Student: The target is a bacterial DinB-like domain-containing protein, possibly just one domain of it: MDARIQLLLQVFDQAYTAPSWHGTPLRGAIRGVSARQALWRPGKNRHSIWDLVLHTAYWKCIVRRRLLRDPGISFPRAGANWPQLPMVKNEAAWRRDRALLENEHRLLRGAIARLDPRELRRRAWRSRWPVDTQVYGIASHDLYHAGQIQLLKRLMRR

The starting design is a 94-residue minibinder: NKKKKEKLLIELLELLLNHPQLKNNKDIKELKKEYKKAKKAAKKGKGDSKKLKAILMDAYAIFDEVQMEYFGSEDPDDPPNKKIKKLFKKYQKQ

In silico complex, binder last:
Amino acid sequence: MDARIQLLLQVFDQAYTAPSWHGTPLRGAIRGVSARQALWRPGKNRHSIWDLVLHTAYWKCIVRRRLLRDPGISFPRAGANWPQLPMVKNEAAWRRDRALLENEHRLLRGAIARLDPRELRRRAWRSRWPVDTQVYGIASHDLYHAGQIQLLKRLMRR
Amino acid sequence: NKKKKEKLLIELLELLLNHPQLKNNKDIKELKKEYKKAKKAAKKGKGDSKKLKAILMDAYAIFDEVQMEYFGSEDPDDPPNKKIKKLFKKYQKQ
């Protein structure tokens, strides 16, 4: 496997689940969060942890569409950018939405692993950003929101 | 109901694809070509909502990226964006 693809996969995995020298990755930030806690909002019209889980899953789906050049790939939840929470907001629904994020991460990982290294610096399909920027950008996106989740967990404990 | 959902989808796509901030975006220009074909087929009663939905997903993602890049905001609520968000919510409820 090309060393550039290996590096992108390492960055991608370390942002989500793999051991890293930096702070808590996204899956680690979600660990132990109940549905009730995931619904908590720090104020009116502010995002919850559950909103952030669907948001990160959505953007992984968008990046996968771009890497595969496949307009047939759809996200299984209504709403763009900030998908709608399910009508019934229980532990089973929360577990399904965490699984949705896990599945989108796994599917995107497969797409990254199959990238042609010659395409990495070329503009991605349906974006003005390069292919490699899509990959390390979505990893940075995971860490960005993992930080927000860790802060939300502290705020709800006050 | 199916015709109402398609009408909302077309209305939403008109707002997104003609948004002033997307005027010179190469991907939006390409999506407009695909949209014109799909819209023409819809007028003849031969519409494929799958194509229109795929165009919406890509156009909305480009729109969100441009908003984030231009304003540095995760959730800008400018009047044109508020109209698009409201219409998208209405479309989703169909």

What does the site look like?

Tutor: It is rich in arginine. The target's helices supply Y58, W59, I62, R65 and R66, while its loops supply G79 to W82 and the stretch from R123 to W129. The binder meets these mainly with its second and third helices. All structures here are computed, so every effect on binding is a prediction rather than a measurement.

Student: The first candidate is D27→S. In the binder's second helix, D27 forms a salt bridge with the target's R123, touches R126 and hydrogen-bonds to the S127 backbone. Should this swap be avoided?

Tutor: No, it boosts predicted binding and becomes the running best. Serine keeps the R126 and S127 contacts and hydrogen-bonds to R123, while the binder's E30 gains a salt bridge to R123. That shared arrangement may suit the arginine better.

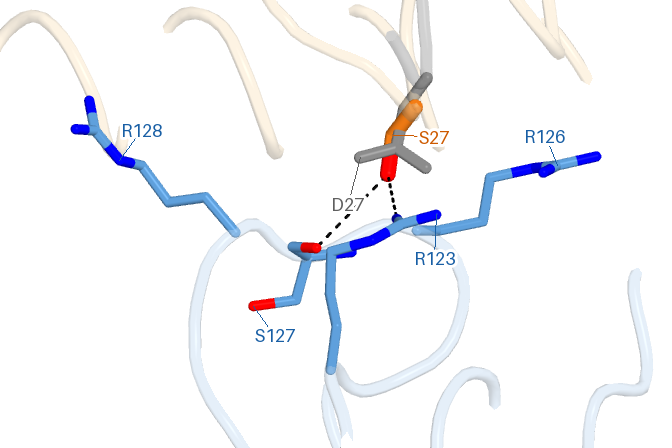
D27→S beside target R123, R126 and S127, with the old side chain gray, the new one orange and target residues blue. Here and below, any dashes link polar atoms that lie close in one sampled model; the text follows the consensus of the predictions, so the two can differ.

Student: E65, in the third helix, lies against the target's W59 and pairs with R66. Does the binder bind better with E65→I?

Tutor: No, it is predicted to be far worse, with no reliable bound arrangement. Isoleucine could plausibly cover tryptophan, but it offers R66 no countercharge.

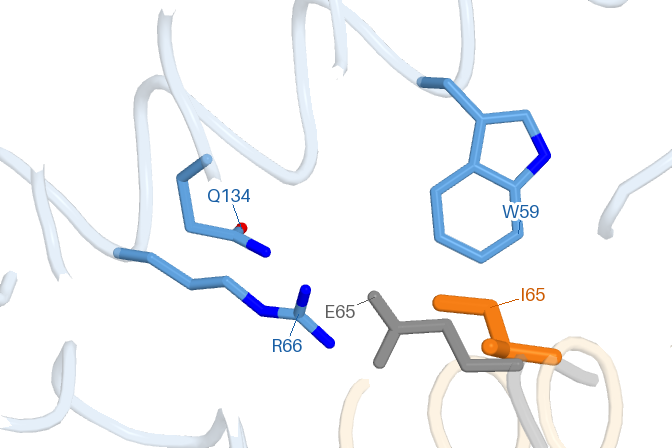
E65→I laid onto the earlier design's pose, near target W59 and R66.

Student: M57, also in the third helix, touches the target's I62, R65 and S74. Compare M57→K with the running best: which binds more tightly?

Tutor: The running best, by prediction. Lysine still reaches R65 and S74, but loses the target's I62, and the binder's A54 loses a contact with target P71. The binder's E74 gains one with target W82, but placing a positive charge beside R65 probably costs more.

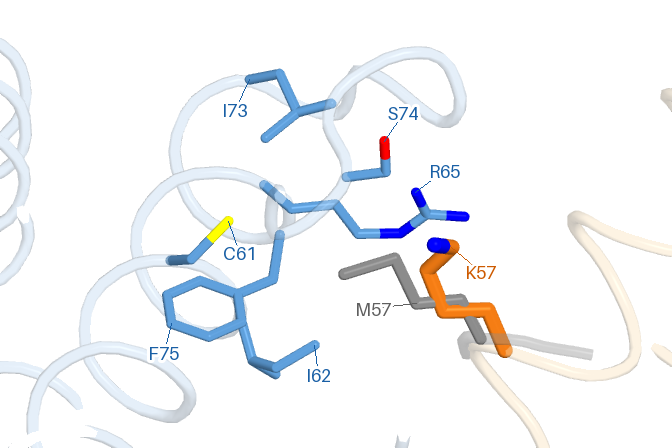
M57→K with target I62, R65 and S74.

Student: Take A54→K/M57→D. Besides those methionine contacts, this involves A54, which touches the target's P71 and hydrogen-bonds to R65 through its backbone. Should the pair be avoided?

Tutor: Yes, predicted binding drops sharply, and the placement becomes uncertain. Lysine might repel R65, or aspartate might suit a partly nonpolar patch poorly. With both changed, neither can be singled out.

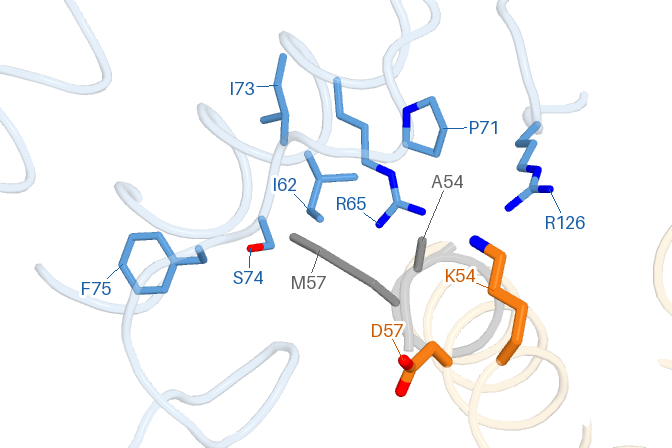
A54→K/M57→D near target I62, R65, P71 and S74.

Student: The third helix's E69 pairs with the target's R128 and rests against W129. Is binding better with E69→P?

Tutor: No, it is expected to be much worse. Proline makes no lasting contact with the target. It removes the charge and may also distort the helix.

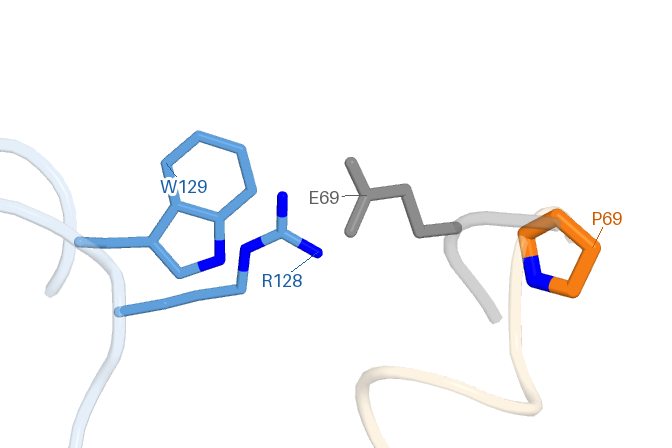
E69→P with target R128 and W129.

Student: L31, in the second helix, leans on the target's R126. Which binds more tightly, L31→G or the running best?

Tutor: The running best is predicted to, by a wide margin, and the variant has no dependable docking position. Glycine likely removes support for the arginine's hydrocarbon stem and loosens the helix.

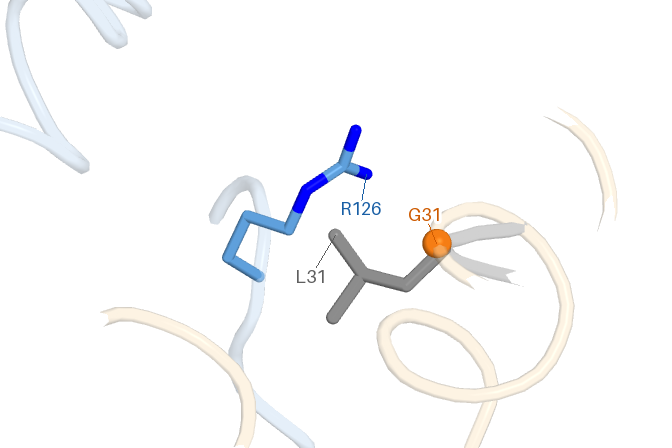
L31→G laid onto the earlier design's pose, beside target R126.

Student: Back at M57, which touches the target's I62, R65 and S74, should M57→L be avoided?

Tutor: Not necessarily; it's neutral in the predictions, so methionine stays. Leucine keeps R65 and S74 but loses the target's I62. Another uncharged, greasy side chain seems to serve about as well.

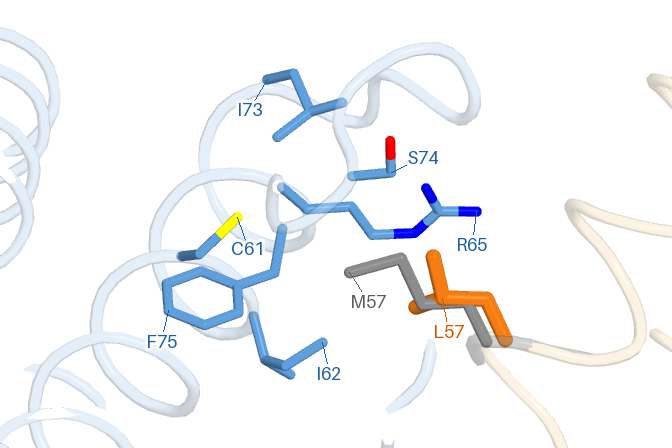
M57→L with target I62, R65 and S74.

Student: The second helix's E34 makes a salt bridge with the target's R126. Does E34→Q improve binding?

Tutor: No, the prediction is far worse, with no trustworthy placement. Glutamine has nearly the same shape and can still hydrogen-bond, which suggests that the negative charge is what matters.

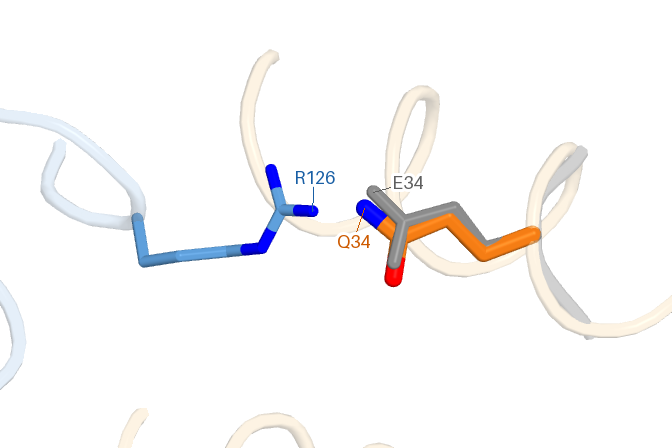
E34→Q laid onto the earlier design's pose, beside target R126.

Student: A61, in the third helix, sits against the target's W59 and I62. How does A61→H compare with the running best?

Tutor: The running best is predicted to bind much more tightly. Histidine hydrogen-bonds to the target's Y58 and touches Y58 and I62, but W59 is lost, as are the binder's M57 contacts with target I62, R65 and S74. The ring probably needs too much room and shifts the helix.

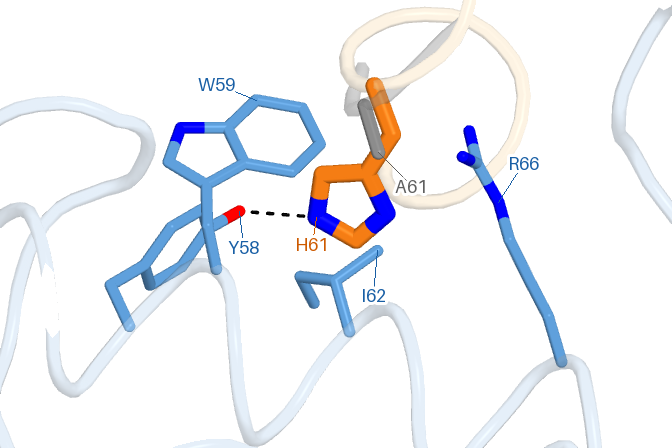
A61→H with target Y58, W59 and I62.

Student: The binder's own I62, in the third helix, touches the target's R126, and its loop residue E74 just grazes target H47. Should I62→E/E74→W be avoided?

Tutor: Yes, modelled binding falls steeply and no convincing complex emerges. Glutamate might crowd the acids already around R126, or the bulky tryptophan might disturb the loop. This pair can't separate those possibilities.

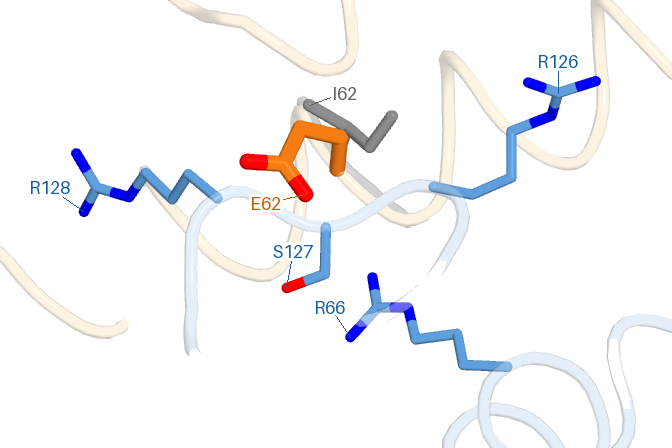
I62→E near target R66, R126, S127 and R128.

Student: Returning to A61, against the target's W59 and I62, is binding better with A61→N?

Tutor: No, it is predicted to be worse. Asparagine keeps both contacts and hydrogen-bonds to the target's Y58. However, the binder's A54, D64 and F88 lose touch with target P71, W59 and G79 respectively. As with histidine, extra bulk seems to unsettle the surrounding fit more than a new hydrogen bond repays.

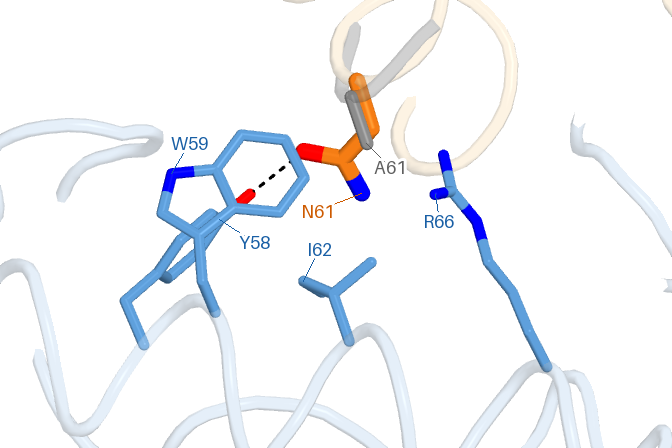
A61→N with target Y58, W59 and I62.

Student: E30, in the second helix, bridges the target's R123 and R126. Which binds more tightly, E30→F or the running best?

Tutor: The running best is far ahead in the predictions, and the variant's position is uncertain. An aromatic ring can stack on arginine, but apparently can't replace a carboxylate shared between these neighbours.

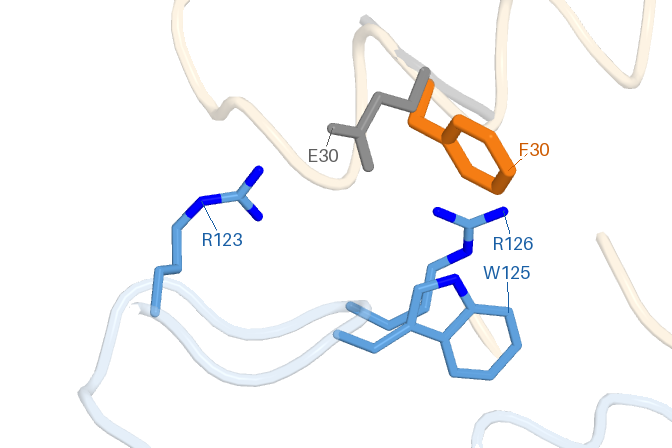
E30→F laid onto the earlier design's pose, near target R123, W125 and R126.

Student: Consider E34 again, with its salt bridge to the target's R126. Should E34→H be avoided?

Tutor: Yes, expected binding drops heavily, without a settled bound position. Histidine, like glutamine, is polar but lacks a negative charge, strengthening the inference that R126 needs an acid here.

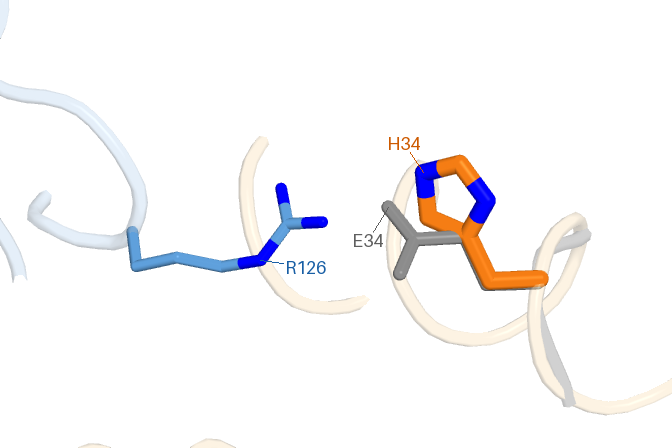
E34→H laid onto the earlier design's pose, beside target R126.

Student: Does the binder bind better with M57→V, replacing the methionine that touches the target's I62, R65 and S74?

Tutor: Yes, it is predicted to, and this becomes the running best, carrying D27→S along. Valine touches only R65, so the contacts don't explain the gain. A compact nonpolar group may let the helix seat more comfortably, whereas leucine makes no difference and lysine adds an unwelcome charge.

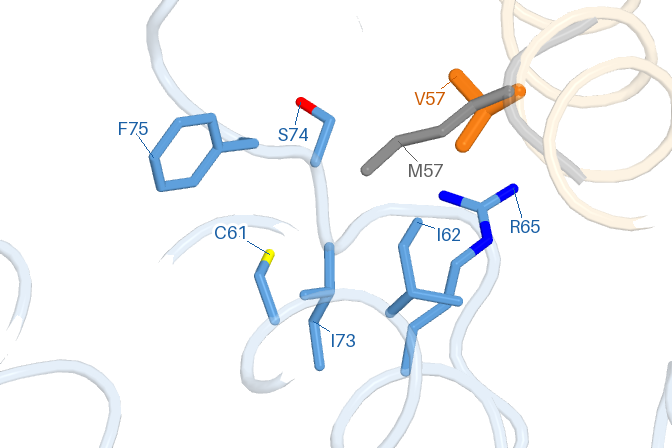
M57→V with target I62, R65 and S74.

Student: The third helix's M68 only brushes the target's N81. Which binds more tightly, M68→I or the running best?

Tutor: Neither; they look equivalent in the predictions, and M68 stays. Isoleucine brushes N81 just as lightly, so this position probably contributes little with either side chain.

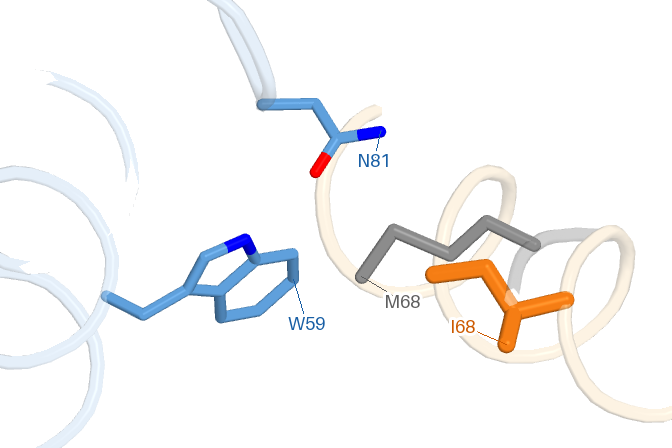
M68→I with target W59 and N81.

Student: N25 and D75 lie in binder loops, and neither has a persistent target contact. Should N25→H/D75→G be avoided?

Tutor: No, the pair raises predicted binding, and both swaps join the running best. H25 rests against the target's R128. G75 still makes no steady contact, but its neighbour E74 gains a hydrogen bond to target W82. Histidine may extend the interface, and glycine may let its loop adjust, but neither can take the credit alone.

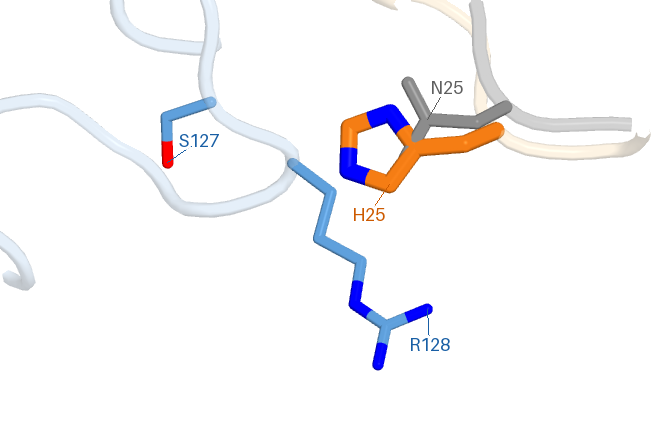
N25→H with target S127 and R128.

Student: K26, at the start of the second helix, touches the target's R123. Is binding better with K26→P?

Tutor: No, it is predicted to be about the same, so K26 stays. Proline keeps the R123 contact, and the binder's H25 adds one with target S127. Proline often fits at the start of a helix, which may explain the tolerance.

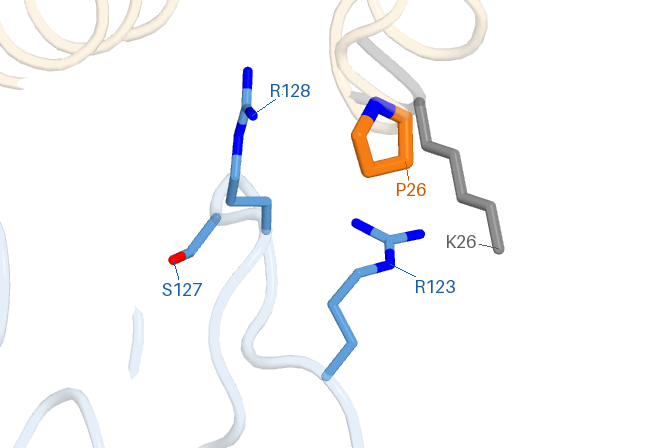
K26→P with target R123, S127 and R128.

Student: F88, in the fourth helix, covers the target's G79 and A80. Compare F88→V with the running best: which binds more tightly?

Tutor: The running best is predicted to. Valine has no steady hold on the target, probably because it is too short to reach a loop that the broad ring can lie against.

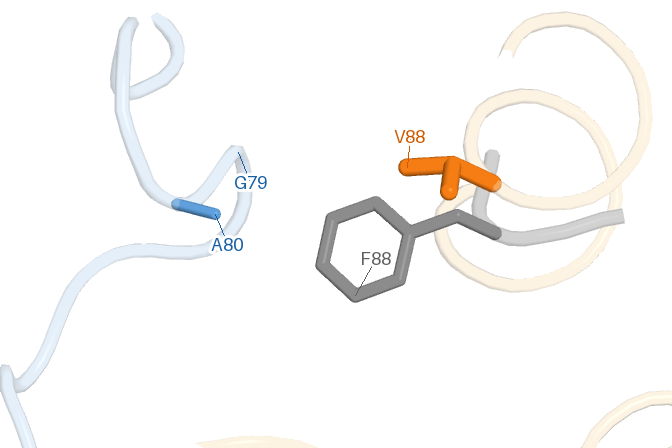
F88→V with target G79 and A80.

Student: Which design is best overall?

Tutor: The one carrying N25→H/D27→S/M57→V/D75→G. It is predicted to bind far better than the start, with a confidently modelled interface.

Its sequence is: NKKKKEKLLIELLELLLNHPQLKNHKSIKELKKEYKKAKKAAKKGKGDSKKLKAILVDAYAIFDEVQMEYFGSEGPDDPPNKKIKKLFKKYQKQ

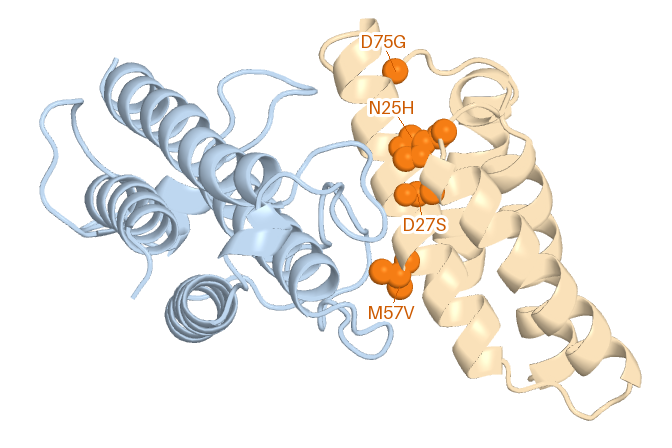
The whole final complex, with the target pale blue, the binder pale orange and side chains that differ from the start as orange spheres.

Student: So what does this target want from a binder?

Tutor: The predictions favor well-placed acids facing its arginines: binder E30 with target R123 and R126, E34 with R126, E65 with R66, and E69 with R128. The binder's D58 also pairs with target R65 and R126, though no swap tests it. Not every acid is needed, since serine is preferred to aspartate at binder position 27.

Between the charges, they favor nonpolar side chains of suitable size: binder L31 against target R126, a compact V57 against R65, a small A61 against W59 and I62, and a broad F88 over G79 and A80. In the binder's loops, H25 and G75 are favored as a pair, while positions 26 and 68 tolerate the swaps tried.

They argue against removing the charge at binder positions 30, 34, 65 or 69, putting lysine at 57, and trimming L31 or F88. They also disfavor enlarging A61, even when that earns a new hydrogen bond.